# Designing a nanobody against a Rhodobacterales NADH dehydrogenase

Target, an NADH dehydrogenase from Rhodobacterales, or possibly one domain of it: MRNLMIAAIAATGLTGPATAQGLADEAEITNGLLVVGMAYEISRQCDDIDARTFQGIRTLLNLKSRARDLGYSSDEVDAYIDDDAQKDRLEAIARRQLVQLGAVTGDPDSYCTVGRDQIAKGSGVGRLLR

Starting nanobody: QVQLVESGGGMVQPGGSLRLSCAASGFNFSKDPLSWVRRAPGKGPEWVSTISRRGSDVYYADSVKGRFTISRDNAKNTLYLQMNSLKPEDTALYYCARVDLRFSRHFLSFYWGQGTQVTVSS

Co-folded model of the target and the binder:
Amino acid sequence: MRNLMIAAIAATGLTGPATAQGLADEAEITNGLLVVGMAYEISRQCDDIDARTFQGIRTLLNLKSRARDLGYSSDEVDAYIDDDAQKDRLEAIARRQLVQLGAVTGDPDSYCTVGRDQIAKGSGVGRLLR
Amino acid sequence: QVQLVESGGGMVQPGGSLRLSCAASGFNFSKDPLSWVRRAPGKGPEWVSTISRRGSDVYYADSVKGRFTISRDNAKNTLYLQMNSLKPEDTALYYCARVDLRFSRHFLSFYWGQGTQVTVSS
């Protein structure tokens, strides 16, 4: 009897119409987007570190494919990509994580330190930098 | 405000060549990768090519590799696409786009102008 109720509850409202709210709750998608965004922010702040642009684009395409594998339609994925509120949310998270890694707003050299540390660690962010 | 103005399109026979230009303003052109994207009649947008901020790395869709050459002049804030050996399937509205991957979507949803039409027919 318990299993039938759990299945019915799990079917509710995870993807809002046209807002792609269900994708916002997918940790794999969110984490992948943050990694790409953080790498490119480091590259834009630090003149000495380049982002691996093609690998970043491939990562985004793979995340789109992964969202389709998770059951989201192309329309739901496109709506999420175009949602300005979701972009603002992801930007805020990425900037907080960069600060936690040692980035200082208005100090480009601090981003170079973060970038070099990430490259040395071989992190997801670091693998998108050179 | 970001502005990207494409030009250089036109009508050309199969096998012909065109050179597209994109004049950019409203952002620090030299800090961003740039792309060409095209939209054929009745189809969604198709990525064509990307160039790194310094021009040191270039990437092409398989459908244009060997025929198209992307380049940039950071002193003039201008992006170029040299298109050779044009085919009827290259007929499309061509847009230049600012690539800003920081926050998930600029490759797939670009800032672009009105585009420049390329028509390849005999």

The site is mostly helical, with an acidic loop running from target Cys46 to Arg52. At the start, the binder's CDR2 faces this loop, CDR1 forms salt bridges with target Arg44 and Asp47, and CDR3 lies across the helices around target Tyr40 and Ile57.

None of these binders has been made or assayed, and all structures and binding effects are predictions. Numbering is sequential along each chain and follows no antibody scheme. Each step mutates the working design, the best binder up to that point.

## Step 1. Positions 57 and 101

Provided p.Asp57Gln and p.Leu101Ala are present, the binder's hold is predicted to loosen. Binder Asp57 pairs with target Arg130, and binder Leu101 rests against target Val36, Tyr40, Gly56 and Ile57. The variant cannot be placed reliably, and either the lost charge or the lost hydrophobic bulk could be responsible. The starting design stays.

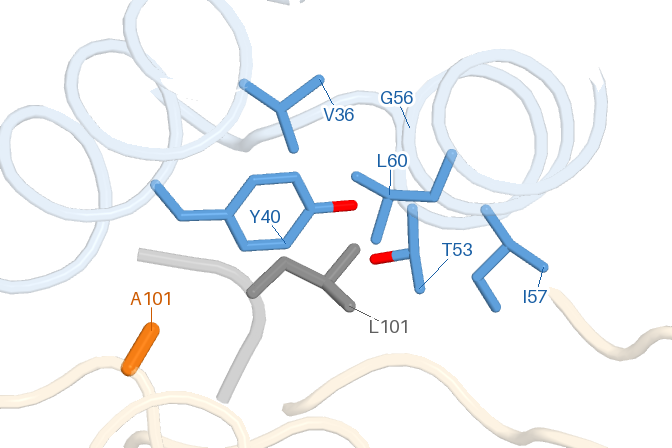
p.Leu101Ala overlaid on the earlier pose near target Tyr40 and Ile57, with the old side chain gray, the new one orange and target residues blue. Here and below, any dashes link polar atoms that lie close in one sampled model; the text counts only contacts that most of the models share.

## Step 2. Positions 102 and 107

In the event of p.Arg102Tyr with p.Phe107Val, predicted affinity decreases. In CDR3, Arg102 forms a salt bridge with target Glu41, while Phe107 covers target Ile57 and Leu61. The mutations remove a charge and shrink a nonpolar side chain, but no dependable pose shows which matters. Neither is kept.

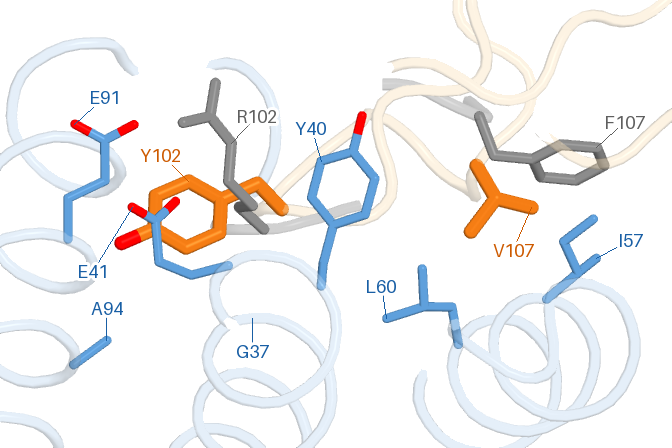
p.Arg102Tyr and p.Phe107Val, with target Tyr40, Glu41 and Ile57.

## Step 3. Position 53

Relative to the working design, p.Arg53Lys is predicted to bind far better. Like arginine, this CDR2 lysine hydrogen-bonds to the backbone of target Ser43, Cys46 and Ile49. It gives up a salt bridge with target Asp50 but bonds to that residue through its own backbone, and binder Ser52 gains a hydrogen bond there too.

Lysine's compact charged tip may fit the cluster of carbonyls better, letting CDR2 settle against the loop. The gain comes even though binder Arg54 and Arg105 each lose a salt bridge. Lys53 is carried forward.

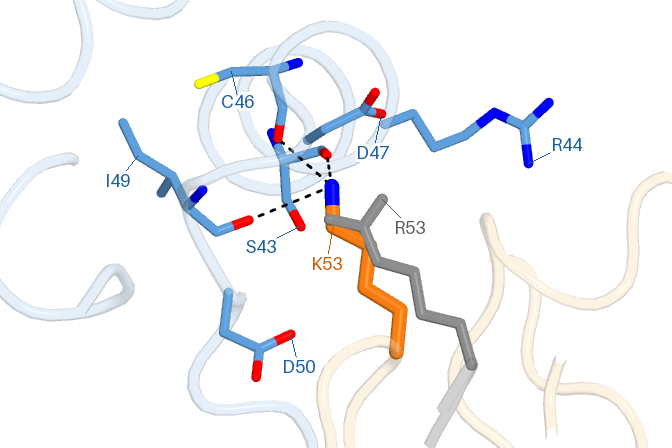
p.Arg53Lys among target Ser43, Cys46, Ile49 and Asp50.

## Step 4. Positions 105, 106 and 107

The variant with p.Arg105Ala, p.His106Gly and p.Phe107Leu is expected to lose affinity. All three original CDR3 residues only graze the target. Afterwards, binder Ala105 meets target Ile81 and binder Leu107 meets target Leu60, but the pose shifts. Binder Lys53, Arg54 and Ser56 lose hydrogen bonds to the acidic loop, which may outweigh a salt bridge regained by Arg54. The set is dropped.

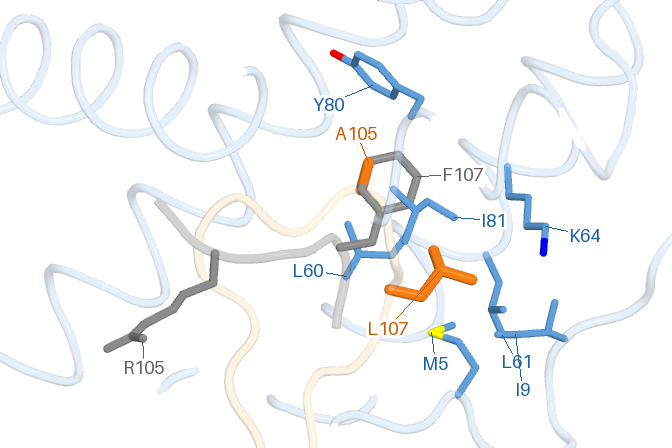
p.Arg105Ala and p.Phe107Leu near target Leu60 and Ile81, with the old binder overlaid on the new pose.

## Step 5. Positions 54 and 109

With p.Arg54Leu and p.Ser109Thr present, the modelled hold tightens. Binder Leu54 loses arginine's hydrogen bond to the backbone of target Asp47 but lies along target Asp48, Ile49 and Asp50. Binder Gly55 adds a backbone hydrogen bond to that same Asp50, so close fit may count for more than charge here. Binder position 109 has no stable contact before or after, though its contribution is not isolated. Both mutations are kept.

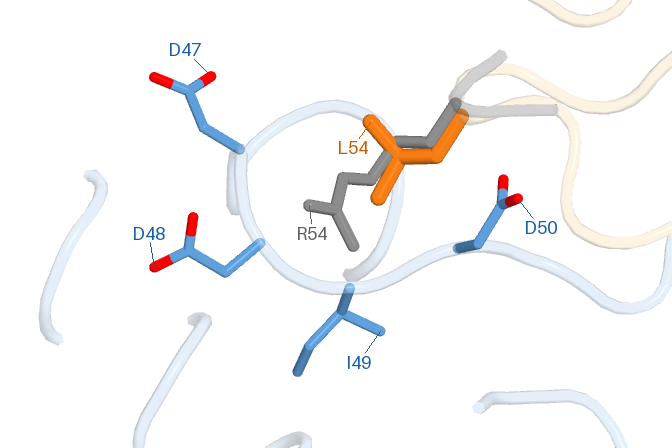
p.Arg54Leu beside target Asp47, Asp48, Ile49 and Asp50.

## Step 6. Positions 99 and 101

In the event of p.Val99Ile with p.Leu101Met, computed affinity stays about level. Binder position 99 keeps its backbone hydrogen bond to target Tyr40. The longer methionine also reaches target Ile57, without evident benefit. Neither is adopted.

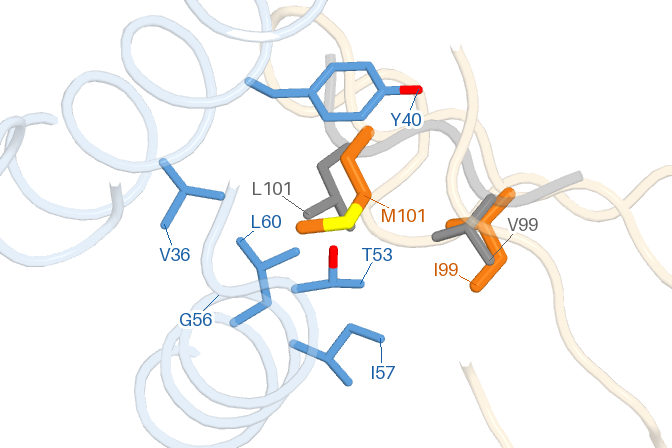
p.Val99Ile and p.Leu101Met near target Tyr40, Thr53 and Ile57.

## Step 7. Position 99

Compared with the working design, p.Val99Ile alone is predicted to bind about the same. Here the backbone bond to target Tyr40 gives way to faint contact with target Thr53 and Ile57, suggesting that the bond is dispensable. The binder keeps Val99.

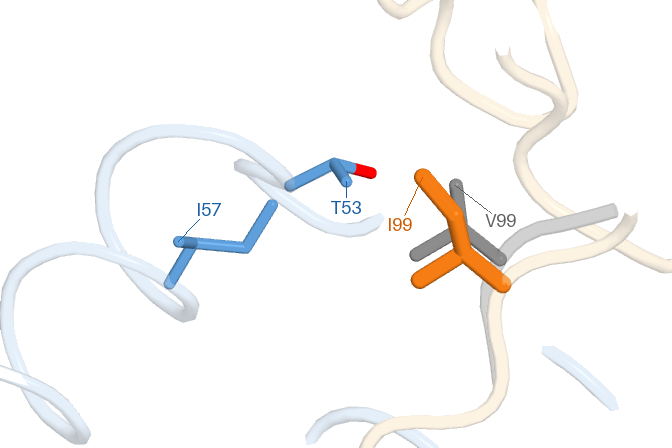
p.Val99Ile with target Thr53 and Ile57.

## Step 8. Positions 53 and 103

The variant with p.Lys53Phe and p.Phe103Trp is expected to lose a great deal of affinity, and it has no trustworthy pose. A phenyl ring cannot donate lysine's hydrogen bonds to the target backbone. Tryptophan may also crowd the spot where binder Phe103 meets target Leu34, Gly37, Glu91 and Ala94. Either could explain the loss, and both are discarded.

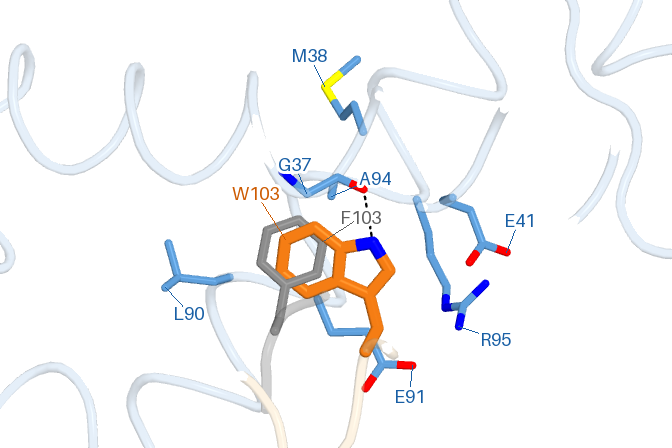
p.Phe103Trp near target Gly37, Glu91 and Ala94.

## Step 9. Position 107

Provided p.Phe107Leu is the only mutation, the predicted hold is about unchanged. Phenylalanine touches target Leu33, whereas leucine touches target Ile57 and Leu60. One hydrophobic contact apparently substitutes for another. Binder Phe107 remains.

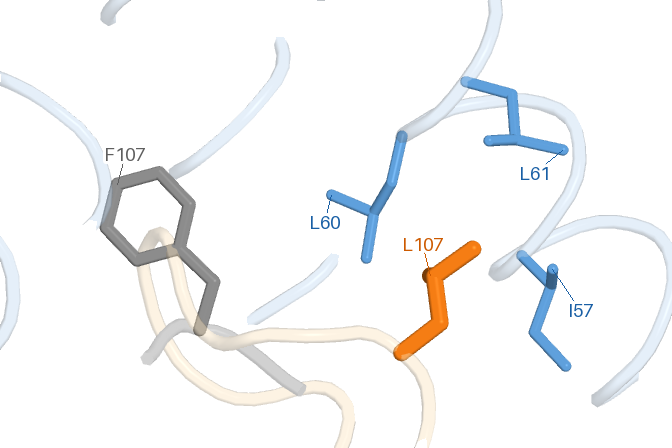
p.Phe107Leu near target Ile57, Leu60 and Leu61, with the old binder overlaid on the new pose.

## Step 10. Positions 52 and 105

With p.Ser52Lys and p.Arg105Thr, predicted affinity falls sharply. Binder Ser52 hydrogen-bonds to target Asp50, while binder Arg105 only brushes target Lys87. The variant's placement is uncertain, but a long lysine plausibly fails to fit where serine does, despite the nearby negative charge. The pair is dropped.

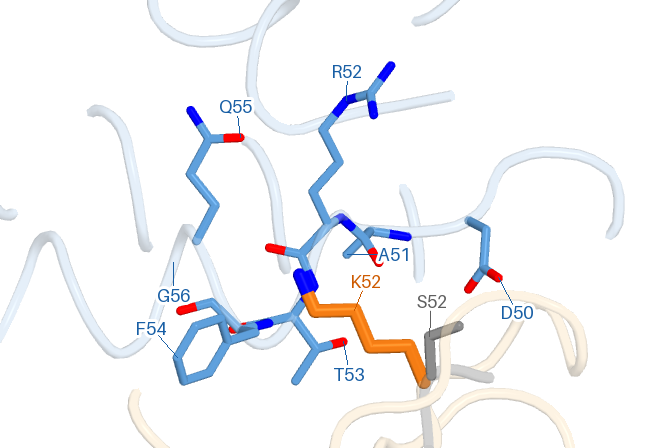
p.Ser52Lys overlaid on the earlier pose, beside target Asp50, Arg52 and Thr53.

## Step 11. Positions 54 and 56

Relative to the working design, p.Leu54Trp with p.Ser56Asn is predicted to bind far worse. Binder Leu54 follows the acidic loop, and binder Ser56 hydrogen-bonds to target Asp50 and Arg130. Larger side chains may disrupt this close arrangement, though no reliable pose confirms it. Neither is kept.

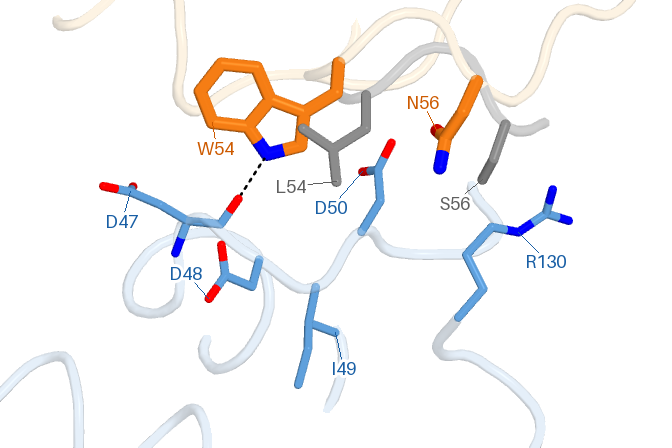
p.Leu54Trp and p.Ser56Asn with target Asp48, Asp50 and Arg130.

## Step 12. Positions 50 and 106

The variant with p.Thr50Ser and p.His106Glu is expected to keep roughly the same affinity. Without threonine's methyl group, binder position 50 has less contact with target Thr53, while binder position 106 stays marginal. New contacts from binder Val99 and Arg105 may compensate. The working design stands.

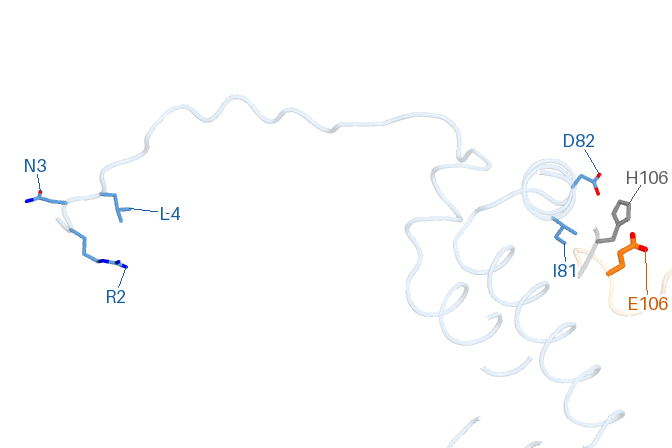
p.His106Glu near target Arg2, Ile81 and Asp82.

## Step 13. Position 105

With p.Arg105Lys present, the modelled hold stays much the same. Arginine skims target Lys87, and lysine puts a positive charge near it at no apparent cost, perhaps because this edge is exposed to solvent. Binder Arg105 is retained.

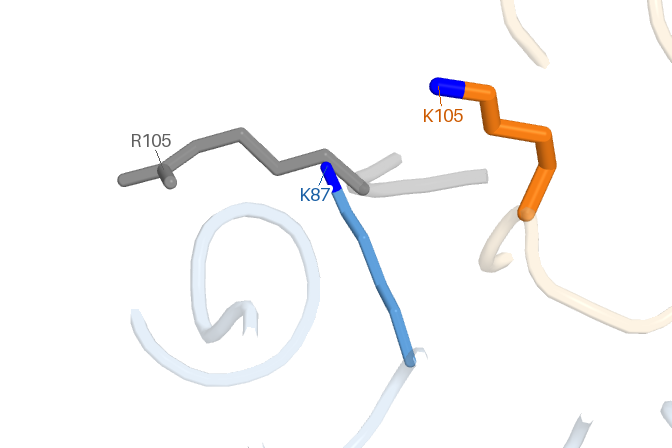
p.Arg105Lys beside target Lys87, with the old binder overlaid on the new pose.

## Step 14. Position 108

In the event of p.Leu108Ala, computed affinity hardly moves. Leucine leans on target Ile57, which alanine scarcely reaches. That contact may be minor, or offset by binder Lys31 regaining a hydrogen bond to the backbone of target Arg44. The mutation is not adopted.

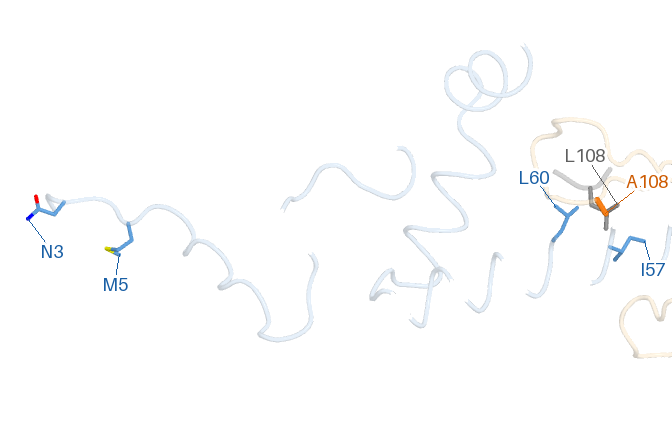
p.Leu108Ala near target Ile57 and Leu60.

## Step 15. Positions 56 and 102

Against the working design, p.Ser56Tyr with p.Arg102Glu is predicted to bind worse. Binder Glu102 replaces a like-charge approach to target Arg44 with a salt bridge, but loses contact with target Tyr40, as does the backbone of binder Val99. Binder Tyr56 keeps its backbone bonds yet lacks serine's side-chain bond to target Asp50. These losses may outweigh the charge pairing, and both mutations are dropped.

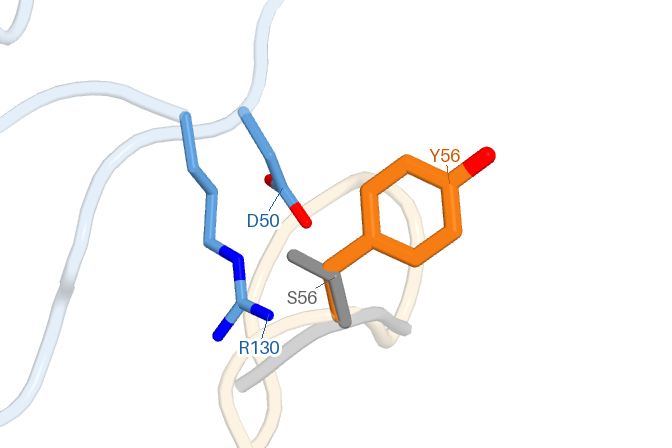
p.Ser56Tyr with target Asp50 and Arg130.

## Step 16. Positions 100, 101 and 106

The variant with p.Asp100Glu, p.Leu101Met and p.His106Gly is expected to gain affinity. Binder Glu100, one methylene longer than aspartate, hydrogen-bonds to target Tyr40 as binder Val99 loses its bond there. Binder Met101 extends from target Tyr40 to Gly56 and Ile57. Binder Gly106 stays peripheral, while its neighbour Phe107 gains contact with target Leu90.

Methionine appears in a neutral pair in step 6 and glycine in an unfavourable set in step 4, so glutamate or the combination may be responsible. All three are carried forward.

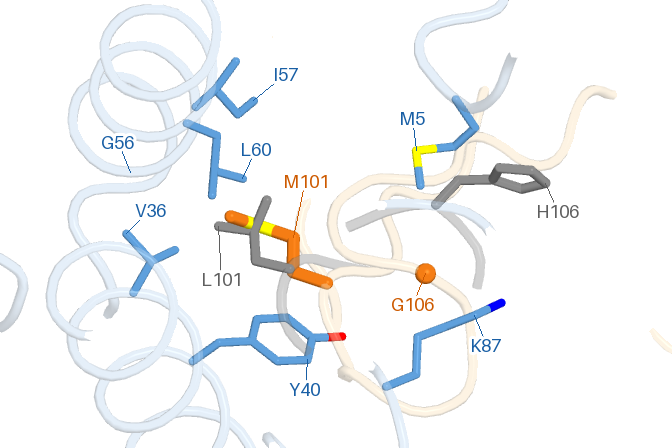
p.Leu101Met and p.His106Gly with target Met5, Tyr40, Ile57 and Lys87.

## Step 17. Position 102

Provided p.Arg102Ser is present, the hold is predicted to remain about the same. Serine still touches target Tyr40 and removes a positive charge near target Arg44, but binder Glu100 loses its hydrogen bond. The effects may cancel, and binder Arg102 stays.

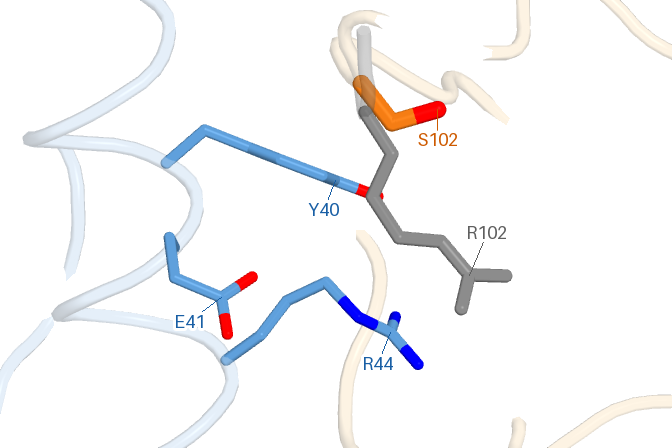
p.Arg102Ser near target Tyr40, Glu41 and Arg44.

## The final design

The best design comes from step 16 and is predicted to bind far better than the start, with a confidently modelled interface. It carries p.Arg53Lys, p.Arg54Leu, p.Asp100Glu, p.Leu101Met, p.His106Gly and p.Ser109Thr.

Final nanobody: QVQLVESGGGMVQPGGSLRLSCAASGFNFSKDPLSWVRRAPGKGPEWVSTISKLGSDVYYADSVKGRFTISRDNAKNTLYLQMNSLKPEDTALYYCARVEMRFSRGFLTFYWGQGTQVTVSS

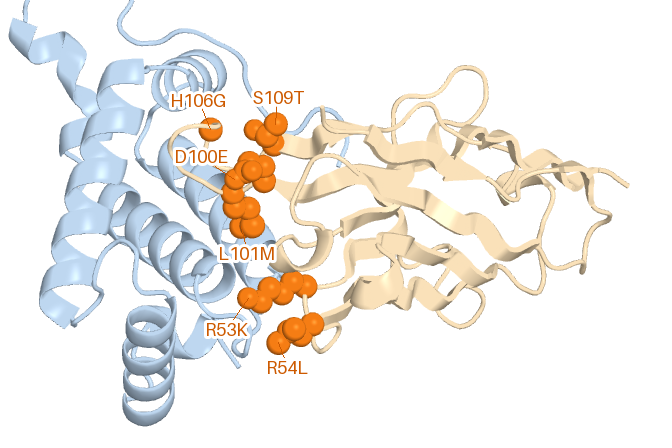
The final complex, with the target pale blue, the binder pale orange and side chains that differ from the start as orange spheres.

## What this target wants

The predictions favor a CDR2 fitted closely to the acidic loop. Binder Lys53 bonds to the target backbone, binder Leu54 lies along the loop, and small serines at binder positions 52 and 56 bond to target Asp50. In CDR1, Lys31 and Asp32 supply opposite charges for target Asp47 and Arg44.

On the helices, the favored binder offers Glu100 as a hydrogen-bond partner for target Tyr40, a flexible hydrophobic Met101 between target Tyr40 and Ile57, and an aromatic Phe103 against target Leu34 and Ala94. Binder positions 99, 102 and 105 to 108 tolerate some substitution.

The predictions argue against bulkier side chains at binder positions 52, 54 and 56, an aromatic ring at 53, or alanine at 101, although each appears only alongside another mutation. They also caution against gaining a salt bridge at the expense of the hydrogen bonds around target Asp50.